# Substitutions in a minibinder against an archaeal UspA domain

A proline sat just ahead of a β-strand on our target, an archaeal UspA domain-containing protein, and three side chains of the starting binder gathered around it. That binder was a helical minibinder of 77 residues. Every complex described here was a computer model, and every binding outcome was a prediction from such models, with nothing measured.

Target sequence: MEKSAFPNTLLIPTAGTLPAKERGQYLVEIARRLRARIYAVHVVEEGASPLKVADGEEALEVIKEYAEKAGIPVETYTLKGDIIKNLVEFAREKDVDLILVGSSEGRIIADWIRKDLVKTSPIPVAIVPYDFSLLL

Starting binder sequence: MEELKKEMKKLQKLLYEKSDSKEIKKQIDIVMDIADKNKIKIRLGAVLLLQAAVQKLDDEESSELMSKLFKMAMKMN

Structure prediction before any mutation:
Amino acid sequence: MEKSAFPNTLLIPTAGTLPAKERGQYLVEIARRLRARIYAVHVVEEGASPLKVADGEEALEVIKEYAEKAGIPVETYTLKGDIIKNLVEFAREKDVDLILVGSSEGRIIADWIRKDLVKTSPIPVAIVPYDFSLLL
Amino acid sequence: MEELKKEMKKLQKLLYEKSDSKEIKKQIDIVMDIADKNKIKIRLGAVLLLQAAVQKLDDEESSELMSKLFKMAMKMN
């Protein structure tokens, strides 16, 4: 029996509802083409307002709905603390083999978080262009 | 295809082990050479893994290899 093709277990971090609505369906479609399962994660930083917490919860629900409509296995998690530390530790614990991040050209995630995550993560981090269709 | 798949797994392992960027670049070159020589269509998963690996290199090396990677990806019809 052949092992599942890489990548098959994706981590999709989400910063909030707007990025989830703008990029979520696209990221889910990538998972569908890969035949991969999704872990969608929002990390709540110390001192986050209740509005920011609620926004993150809604973002996860948006991703979950897209994934369910596409027939993609999905689990959502809210974590607390340092964003990069939590994402890397979670990815290791769940045997994530690729972290999939939408492009920040839409200014959805902070550039410093993206750069630091990409450079330091032992789990591969791929940045999906805002207009991925230009690659296909 | 089996050769490309094998070398991609080695690349994945190098990333996981936080290997030196010199080792990562060497493996990137091997993977890209196999794909180029055999005119193998680079599947989405392979493109994403290669992108992740190239981003581990210094900015100058990264820019050069990313351009080559995109040229190879654009050749896929």
């Amino acid at each position: 029996m052949e092992k599942s093709a890489f990548p098959n277990t994706l981590l999709i971090p989400t910063a909030g509802t707007l990025p989830a609505k703008e990029r979520g369906q696209y990221l889910v479609e990538i998972a569908r083409r890969l035949r991969a399962r999704i872990y969608a994660v929002h990390v709540v930083e110390e001192g986050a307002s209740p509005l920011k917490v609620a926004d993150g919860e809604e973002a996860l629900e948006v991703i979950k709905e897209y994934a369910e409509k596409a027939g993609i296995p999905v689990e959502t998690y809210t974590l607390k603390g340092d964003i990069i530390k939590n994402l890397v530790e979670f990815a290791r614990e769940k045997d994530v083999d690729l972290i999939l991040v939408g492009s920040s050209e839409g200014r959805i995630i902070a550039d410093w978080i993206r750069k630091d995550l990409v450079k330091t993560s032992p789990i591969p981090v791929a940045i999906v262009p805002y207009d991925f269709s230009l690659l296909l | 295809m089996e050769e490309l798949k094998k070398e991609m797994k080695k690349l994945q392992k190098l990333l996981y082990e936080k290997s030196d960027s010199k080792e990562i670049k060497k493996q990137i070159d091997i993977v890209m050479d196999i794909a180029d020589k055999n005119k193998i269509k680079i599947r989405l998963g392979a493109v994403l893994l290669l992108q992740a690996a190239v981003q581990k290199l210094d900015d100058e090396e990264s820019s050069e290899l990313m351009s080559k990677l995109f040229k190879m990806a654009m050749k896929m019809n």

The proline was the target's Pro124, and the binder met it with Leu15, Leu49 and Ala52. The binder's third helix ran along the neighboring strand, Val125 to Ile127, while its Leu44 reached the target helix bearing Ile30, Arg33 and Leu34. A script chose substitutions in the binder, and each design was built on the running best and compared with it.

Design 1. We began with A73G, in the binder's fourth helix, where alanine only grazed the target's Leu135. In the model, this left the binder about as sticky toward the target as before, and the starting sequence remained the running best. Gly73 made no steady contact, while the binder's Lys5 and Lys9 picked up contacts near the target's N-terminus and its Gln12 and Leu49 let go of Phe6. The lost methyl group had apparently contributed little.

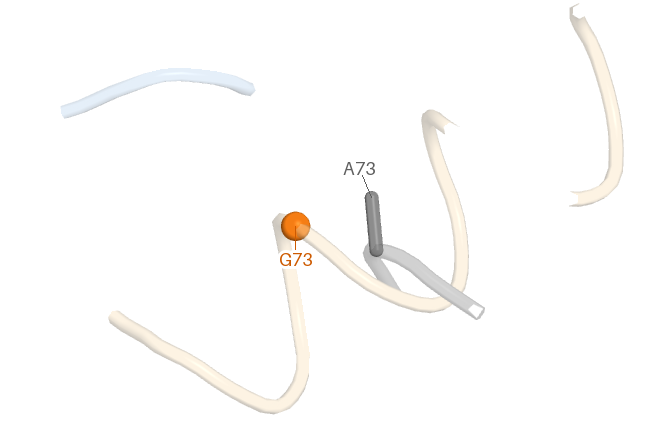
A73G, with the old side chain gray and the new one orange; target residues are blue in these close-ups, but none was near enough to draw here. Here and below, any dashes link polar atoms that lie close in one sampled model; the discussion ignores those that don't recur across predictions.

Design 2. Q51K changed a third-helix glutamine that lay against the target's Ile127 and hydrogen-bonded to its backbone. The variant was predicted to be affinity-lowering and was set aside. The model could not place this binder reliably, so there were no new contacts to read. A plausible explanation was that lysine brought a charge, costly to shield from water, against a largely nonpolar stretch of strand.

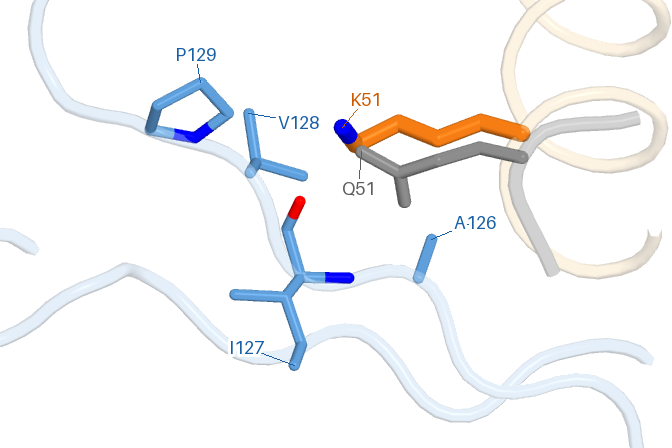
Q51K beside the target's Ala126, Ile127, Val128 and Pro129.

Design 3. Y16M replaced a first-helix tyrosine that brushed the target's Arg92 and Pro122. This binder was expected to bind about as tightly as the running best, which stayed in place. Met16 kept only a faint touch on Pro122, and the binder's Gln55 gained a hydrogen bond to the backbone of the target's Val125. At this stage the aromatic ring seemed dispensable.

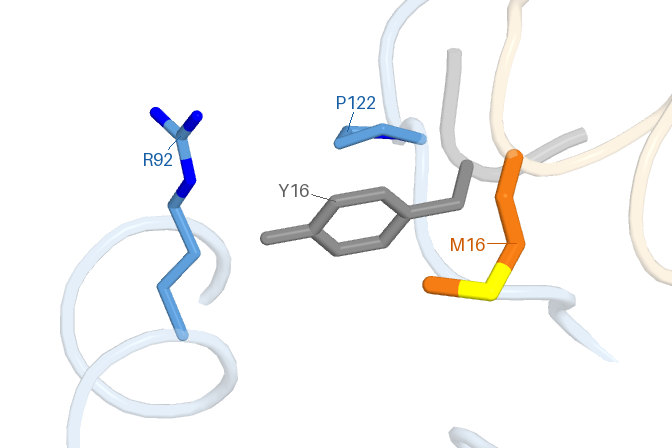
Y16M with the target's Arg92 and Pro122.

Design 4. In L49P+A73L, the third-helix leucine had rested on the target's Phe6 and Pro124, and the alanine had just reached Leu135. The pair made the binder less sticky in the prediction and was dropped. No dependable arrangement of the complex emerged. Proline was the natural suspect, since it lacks the backbone NH that a helix needs, but the two substitutions were not separated.

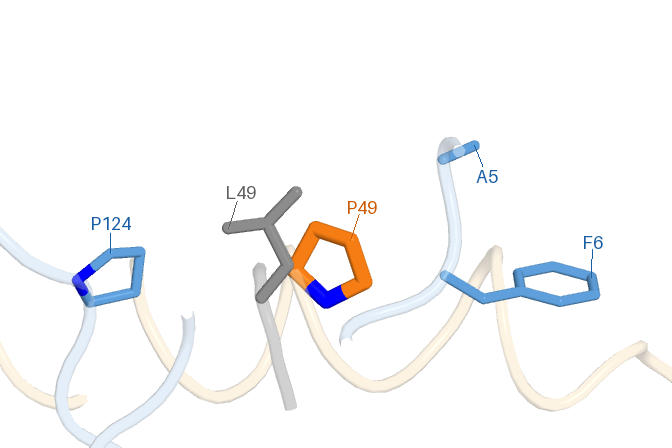
L49P near the target's Ala5, Phe6 and Pro124.

Design 5. Q12R+L48A+A52S altered three contacts at once. The binder's Gln12 had leaned on the target's Phe6, Leu48 on Leu98 and Ala126, and Ala52 on Pro124 and Val125. The calculation classed this variant as affinity-lowering, and we did not keep it. Its docking was uncertain. Shortening Leu48 could have left a hollow, and Ser52 could have put a hydroxyl on a nonpolar surface, though Arg12 might also have contributed.

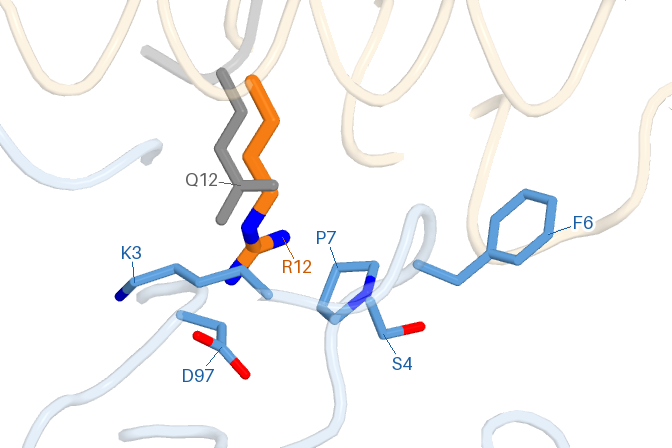
Q12R among the target's Lys3, Ser4, Phe6, Pro7 and Asp97.

Design 6. Next came Q12L+L57F+F70S. The binder's Gln12 had contacted the target's Phe6, its loop residue Leu57 had made a backbone hydrogen bond to Lys119, and its Phe70 had skimmed Leu135. The variant was predicted to bind more loosely, so the starting sequence stood. Again the model settled on no trustworthy complex. Trading a phenylalanine for serine might have weakened the binder's own helical packing, but that was only one possibility among the three changes.

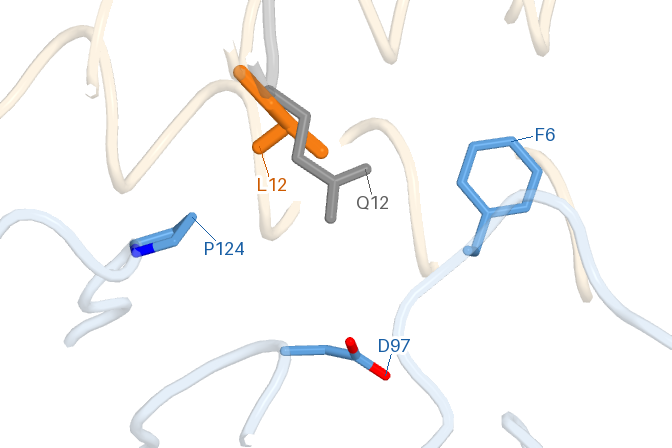
Q12L with the target's Phe6, Asp97 and Pro124.

Design 7. E23D+Q51I paired a second-helix glutamate, which had no lasting target contact, with the glutamine that hydrogen-bonded to the target's Ile127. Together they rendered the modeled binder stickier, and this became the running best. Asp23 stayed off the interface, while Ile51 settled on the target's Ala126. The binder's Gln55 now supplied the hydrogen bond to the Ile127 backbone, its Leu48 moved from Ala126 toward Leu34, and its Phe70 reached Pro129. Taken with Design 2, this suggested that position 51 suited a nonpolar side chain, although Q51I was never tested alone.

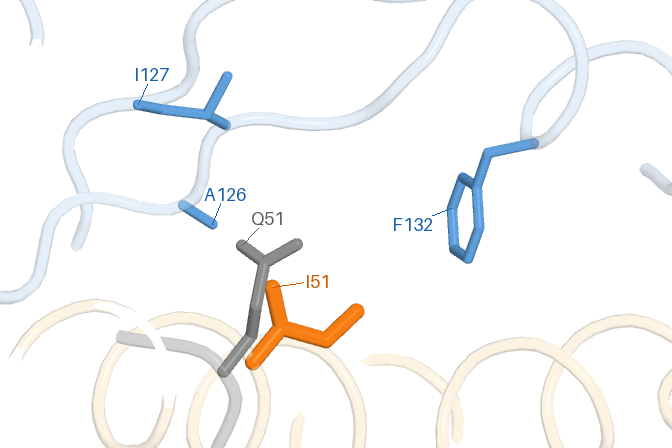
Q51I against the target's Ala126, Ile127 and Phe132.

Design 8. L15M changed a first-helix leucine that, in the new running best, only lightly touched the target's Pro122 and Pro124. The variant was computed to be affinity-enhancing and was carried forward. Met15 sat properly against Pro124, and the binder's Leu57 regained its backbone hydrogen bond to Lys119, while its Phe70 and Asn77 lost contacts with Pro129 and Leu135, respectively. Methionine is longer than leucine and unbranched, which probably helped it reach the proline ring.

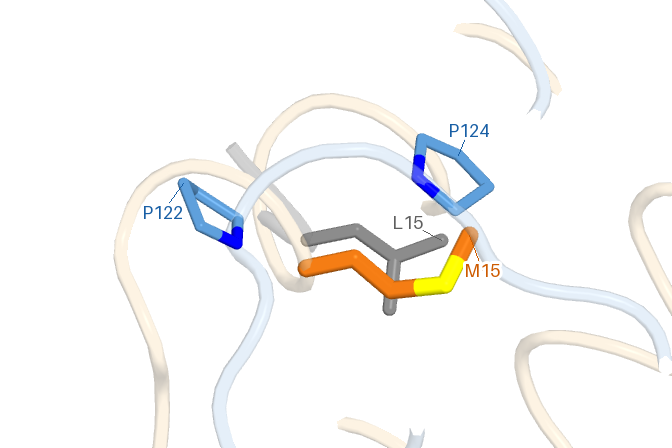
L15M beside the target's Pro122 and Pro124.

Design 9. R43N+G45L+Q55E involved a loop arginine with no steady partner, a third-helix glycine close to the target's Phe6, Pro7 and Leu34, and the glutamine bonded to the Ile127 backbone. This binder was predicted to bind far more loosely and was discarded. It found no reliable position on the target. Leucine may have been too bulky for the glycine's place, and glutamate, unlike glutamine, normally cannot donate a hydrogen bond to a backbone carbonyl. Either could have mattered.

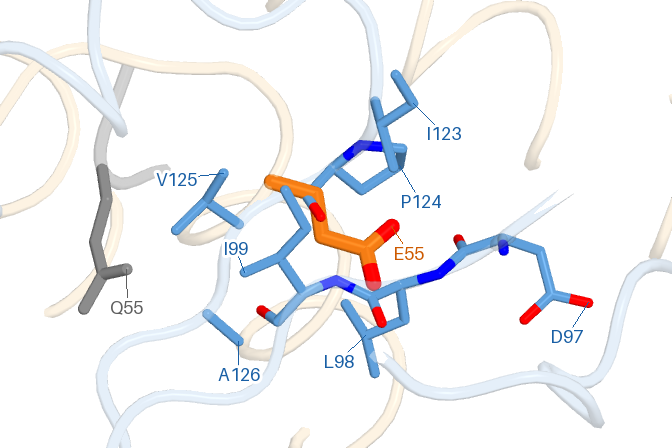
Q55E, with the variant laid onto the earlier design's pose, shown with target residues including Leu98, Pro124, Val125 and Ala126.

Design 10. L44K replaced the third-helix leucine nestled among the target's Arg33, Leu34 and Leu136. The model made the binder far less sticky, and the running best was unchanged. No convincing complex formed, but here a single substitution was responsible. Lysine presumably spoiled the nonpolar fit against the two leucines while bringing a positive charge close to Arg33.

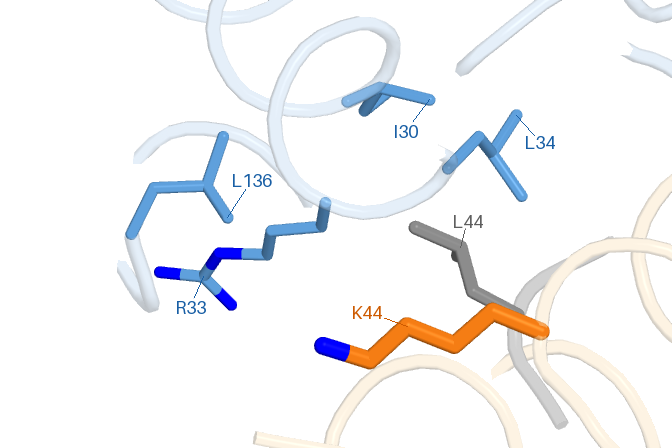
L44K among the target's Ile30, Arg33, Leu34 and Leu136.

Design 11. In K18R+D58N+M66I, the binder's loop residue Lys18 had hydrogen-bonded to the backbone of the target's Thr120 and lain on Pro122. Asp58 had grazed Lys119, and Met66, in the fourth helix, had covered Pro129. The variant came out as strongly affinity-lowering in the prediction and was not retained. Arg18 touched Thr120 without the hydrogen bond, Asn58 had no steady partner, and Ile66 scarcely reached Pro129. The binder's Val47, Ile51 and Leu57 also lost contacts. Three conservative-looking changes seemed to have loosened both ends of the site, in shares we could not assign.

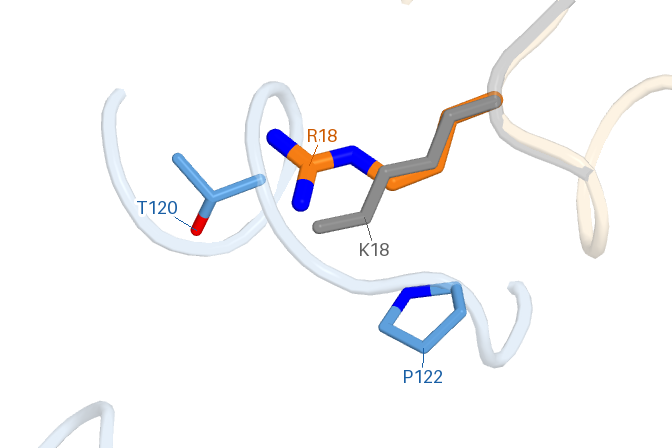
K18R with the target's Thr120 and Pro122.

Design 12. D36K reversed the charge of a second-helix residue with no stable contact to the target. The variant was expected to bind more loosely and was left behind. Lys36 made no steady contact either, so the interface contacts did not explain the result.

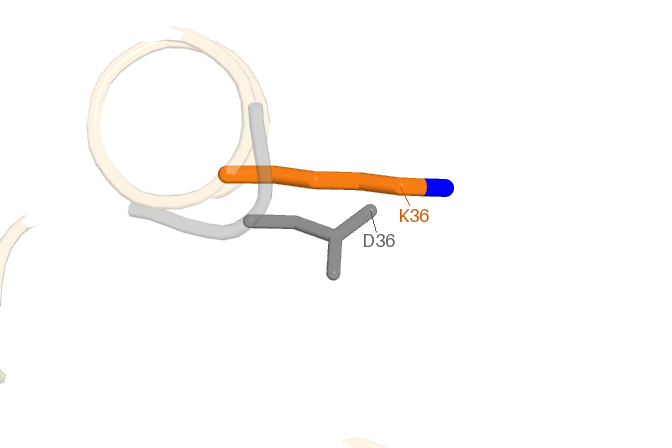
D36K, with no target residue close enough to be drawn.

Design 13. K5Y+N38D+L49R changed two residues without regular target partners, along with the leucine resting on the target's Pro124. The computed binder was much less sticky, and we kept the running best. Tyr5 brushed the target's Ala5, Asp38 stayed out of contact, and Arg49 hydrogen-bonded to the Ala5 backbone instead of covering Pro124. The binder's Met15, Tyr16 and Lys18 lost their holds on Pro124, Pro122 and Thr120, respectively. One new hydrogen bond apparently did not repay those losses, though Arg49 could not be blamed alone.

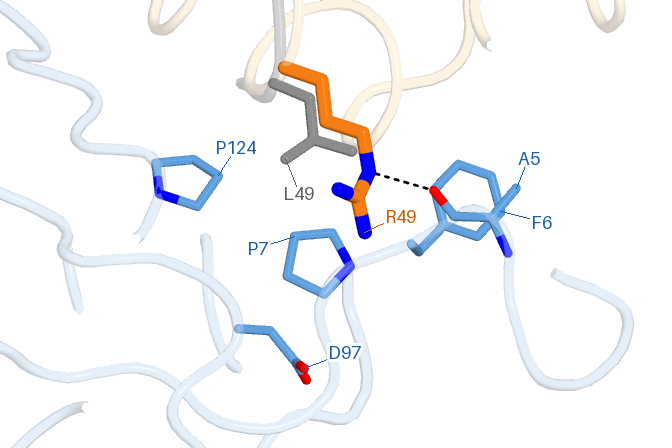
L49R near the target's Ala5, Phe6, Pro7, Asp97 and Pro124.

Design 14. A52D changed the small third-helix residue that fitted against the target's Pro124, Val125 and Ala126. It was predicted to be sharply affinity-lowering and was not adopted. Asp52 still touched Pro124 and Val125 and even hydrogen-bonded to the Val125 backbone. However, the binder's Met15 left Pro124, and its Lys18 and Leu57 lost their hydrogen bonds. Most likely a larger, charged group was expensive to bury in this tight spot and displaced its neighbors.

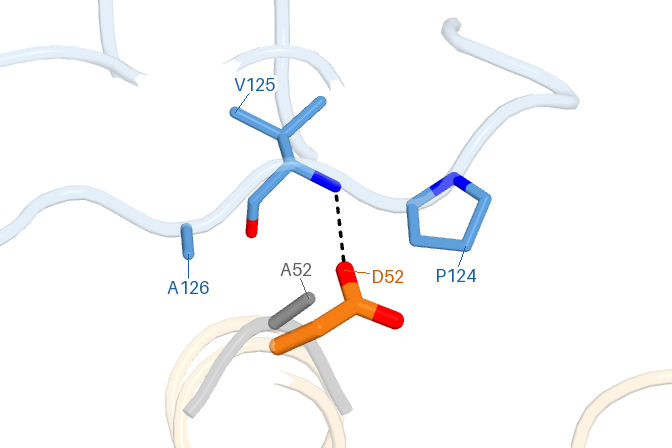
A52D against the target's Pro124, Val125 and Ala126.

Design 15. L49I exchanged the leucine on the target's Pro124 for its isomer. The variant was modeled as binding much like the running best, which it did not replace. Ile49 contacted both Phe6 and Pro124, and the binder's Phe70 reached Pro129, while its Val47, Ile51 and Leu57 gave up contacts. The position seemed to tolerate a change of shape when size and nonpolar character were preserved.

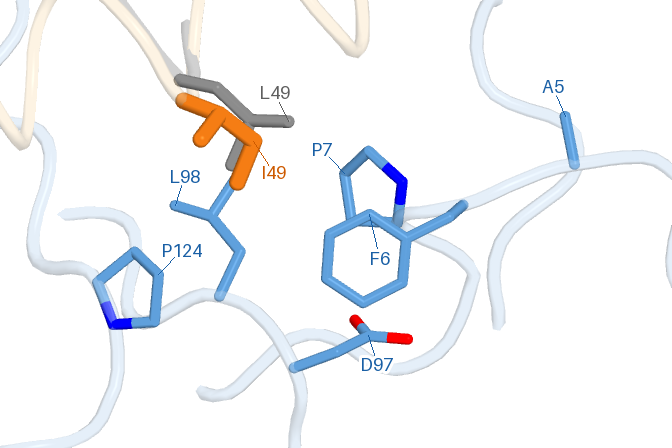
L49I with target residues including Phe6, Pro7, Leu98 and Pro124.

Design 16. R43L+L48F+A73F changed the uninvolved loop arginine, the leucine seated on the target's Leu34 and Leu98, and the alanine at the edge of Leu135. In the prediction, the set made the binder far less sticky, and it went no further. The model offered no secure placement. Two aromatic rings in place of smaller side chains could have crowded the interface, but neither was examined on its own.

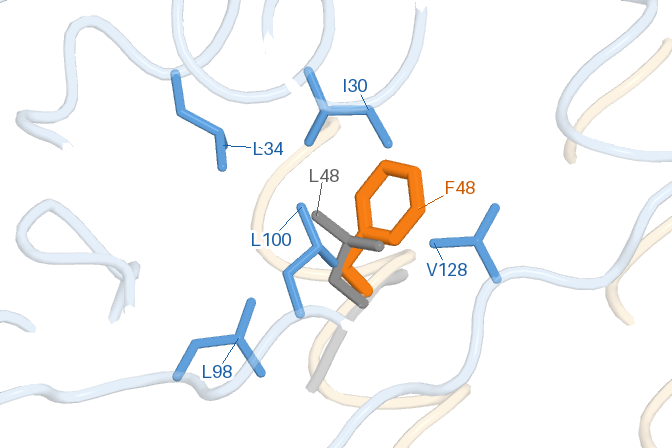
L48F among the target's Ile30, Leu34, Leu98, Leu100 and Val128.

Design 17. In M8L+L48R+F70Q, the binder's Met8 had no consistent partner, Leu48 lay on the target's Leu34 and Leu98, and Phe70 lay on Asp131 and Phe132. The variant was computed to be strongly affinity-lowering and was passed over. Its binding geometry remained unresolved. Arginine would have carried a charge into an aliphatic pocket, and glutamine would have removed aromatic packing, so there were at least two plausible causes.

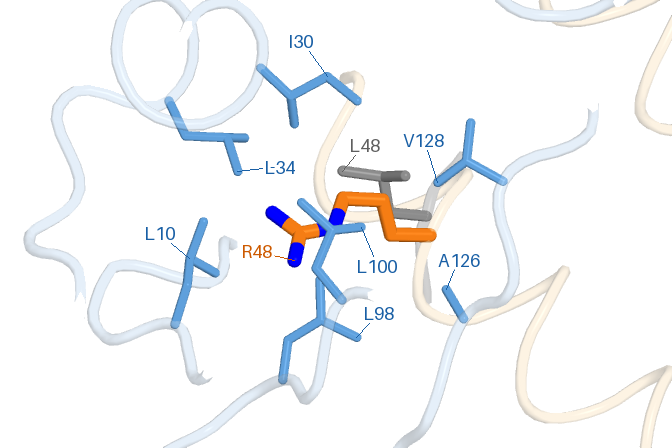
L48R, with the variant laid onto the earlier design's pose, shown with target residues including Ile30, Leu34, Leu98 and Leu100.

Design 18. Q12A+L48I+N77Q changed the same leucine on the target's Leu34 and Leu98, together with a glutamine and the terminal asparagine, neither then in steady contact. This binder was predicted to bind more tightly and became the running best. Ile48 fitted against Ile30 and Leu98, Ala12 stayed clear, and Gln77 just touched Leu135. The binder's Tyr16 shifted from Pro122 to Pro124 and hydrogen-bonded to the Asp97 backbone, its Ile51 reached Pro129, and its Leu49 and Ala52 came off Pro124. Isoleucine's branching may have suited the pocket, but the gain belonged to the three substitutions together.

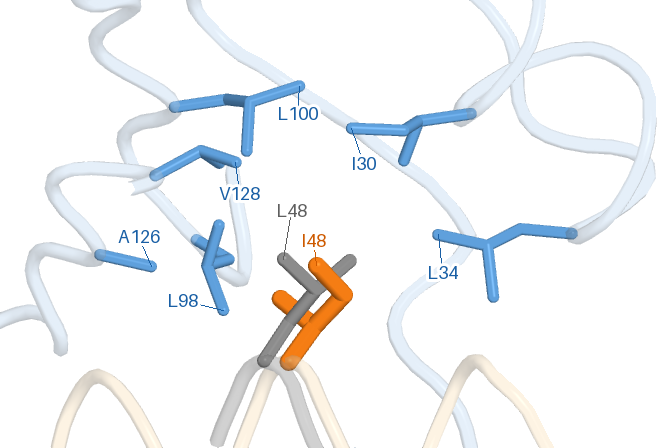
L48I among the target's Ile30, Leu34, Leu98, Leu100, Ala126 and Val128.

Design 18 was the best overall, carrying Q12A+L15M+E23D+L48I+Q51I+N77Q. Its interface was modeled with confidence, and it was predicted to bind far better than the starting binder.

Final binder sequence: MEELKKEMKKLAKLMYEKSDSKDIKKQIDIVMDIADKNKIKIRLGAVILLIAAVQKLDDEESSELMSKLFKMAMKMQ

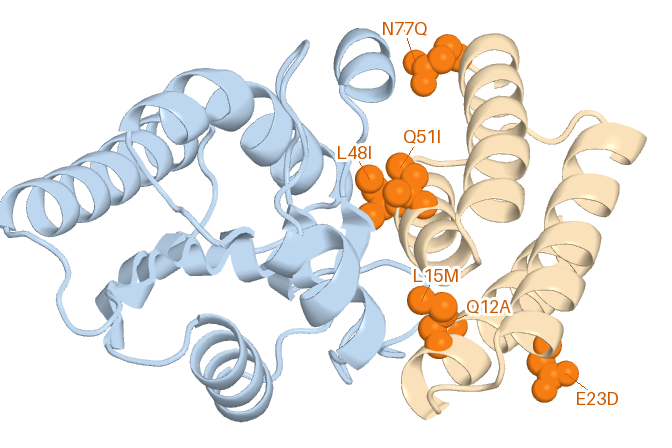
The whole final complex, with the target pale blue, the binder pale orange and the side chains that differ from the start as orange spheres.

So what did this target want? The predictions favored a nonpolar face on the binder's third helix. That meant leucine at 44 against the target's Ile30, Arg33, Leu34 and Leu136, a medium aliphatic side chain at 48 against Ile30 and Leu98, isoleucine at 51 over Ala126, Pro129 and Phe132, and a small alanine at 52 beside Ala126. Position 49 accepted leucine or isoleucine.

Around that face, the models favored methionine at 15 on the target's Pro124. In the final complex, the binder's Val47, Met66, Leu69, Phe70 and Ala73 surrounded the target's Phe132, and Met74 covered Leu135. The polar contacts went mostly to the target's backbone, from the binder's Tyr16 to Asp97, Lys18 to Thr120, Gln55 to Ile127, and Lys56 to Val118 and Lys119. The binder's Lys9 added a salt bridge to the target's Glu2. Most of these surrounding contacts were not tested individually.

The predictions argued most clearly against lysine at 44 or 51 and aspartate at 52, and also against lysine at 36, for reasons the contacts did not reveal. On the weaker evidence of combined substitutions, they disfavored alanine, phenylalanine or arginine at 48 and proline or arginine at 49. Overall they favored closely fitting, uncharged side chains at the center, with hydrogen bonds to the target's backbone around them.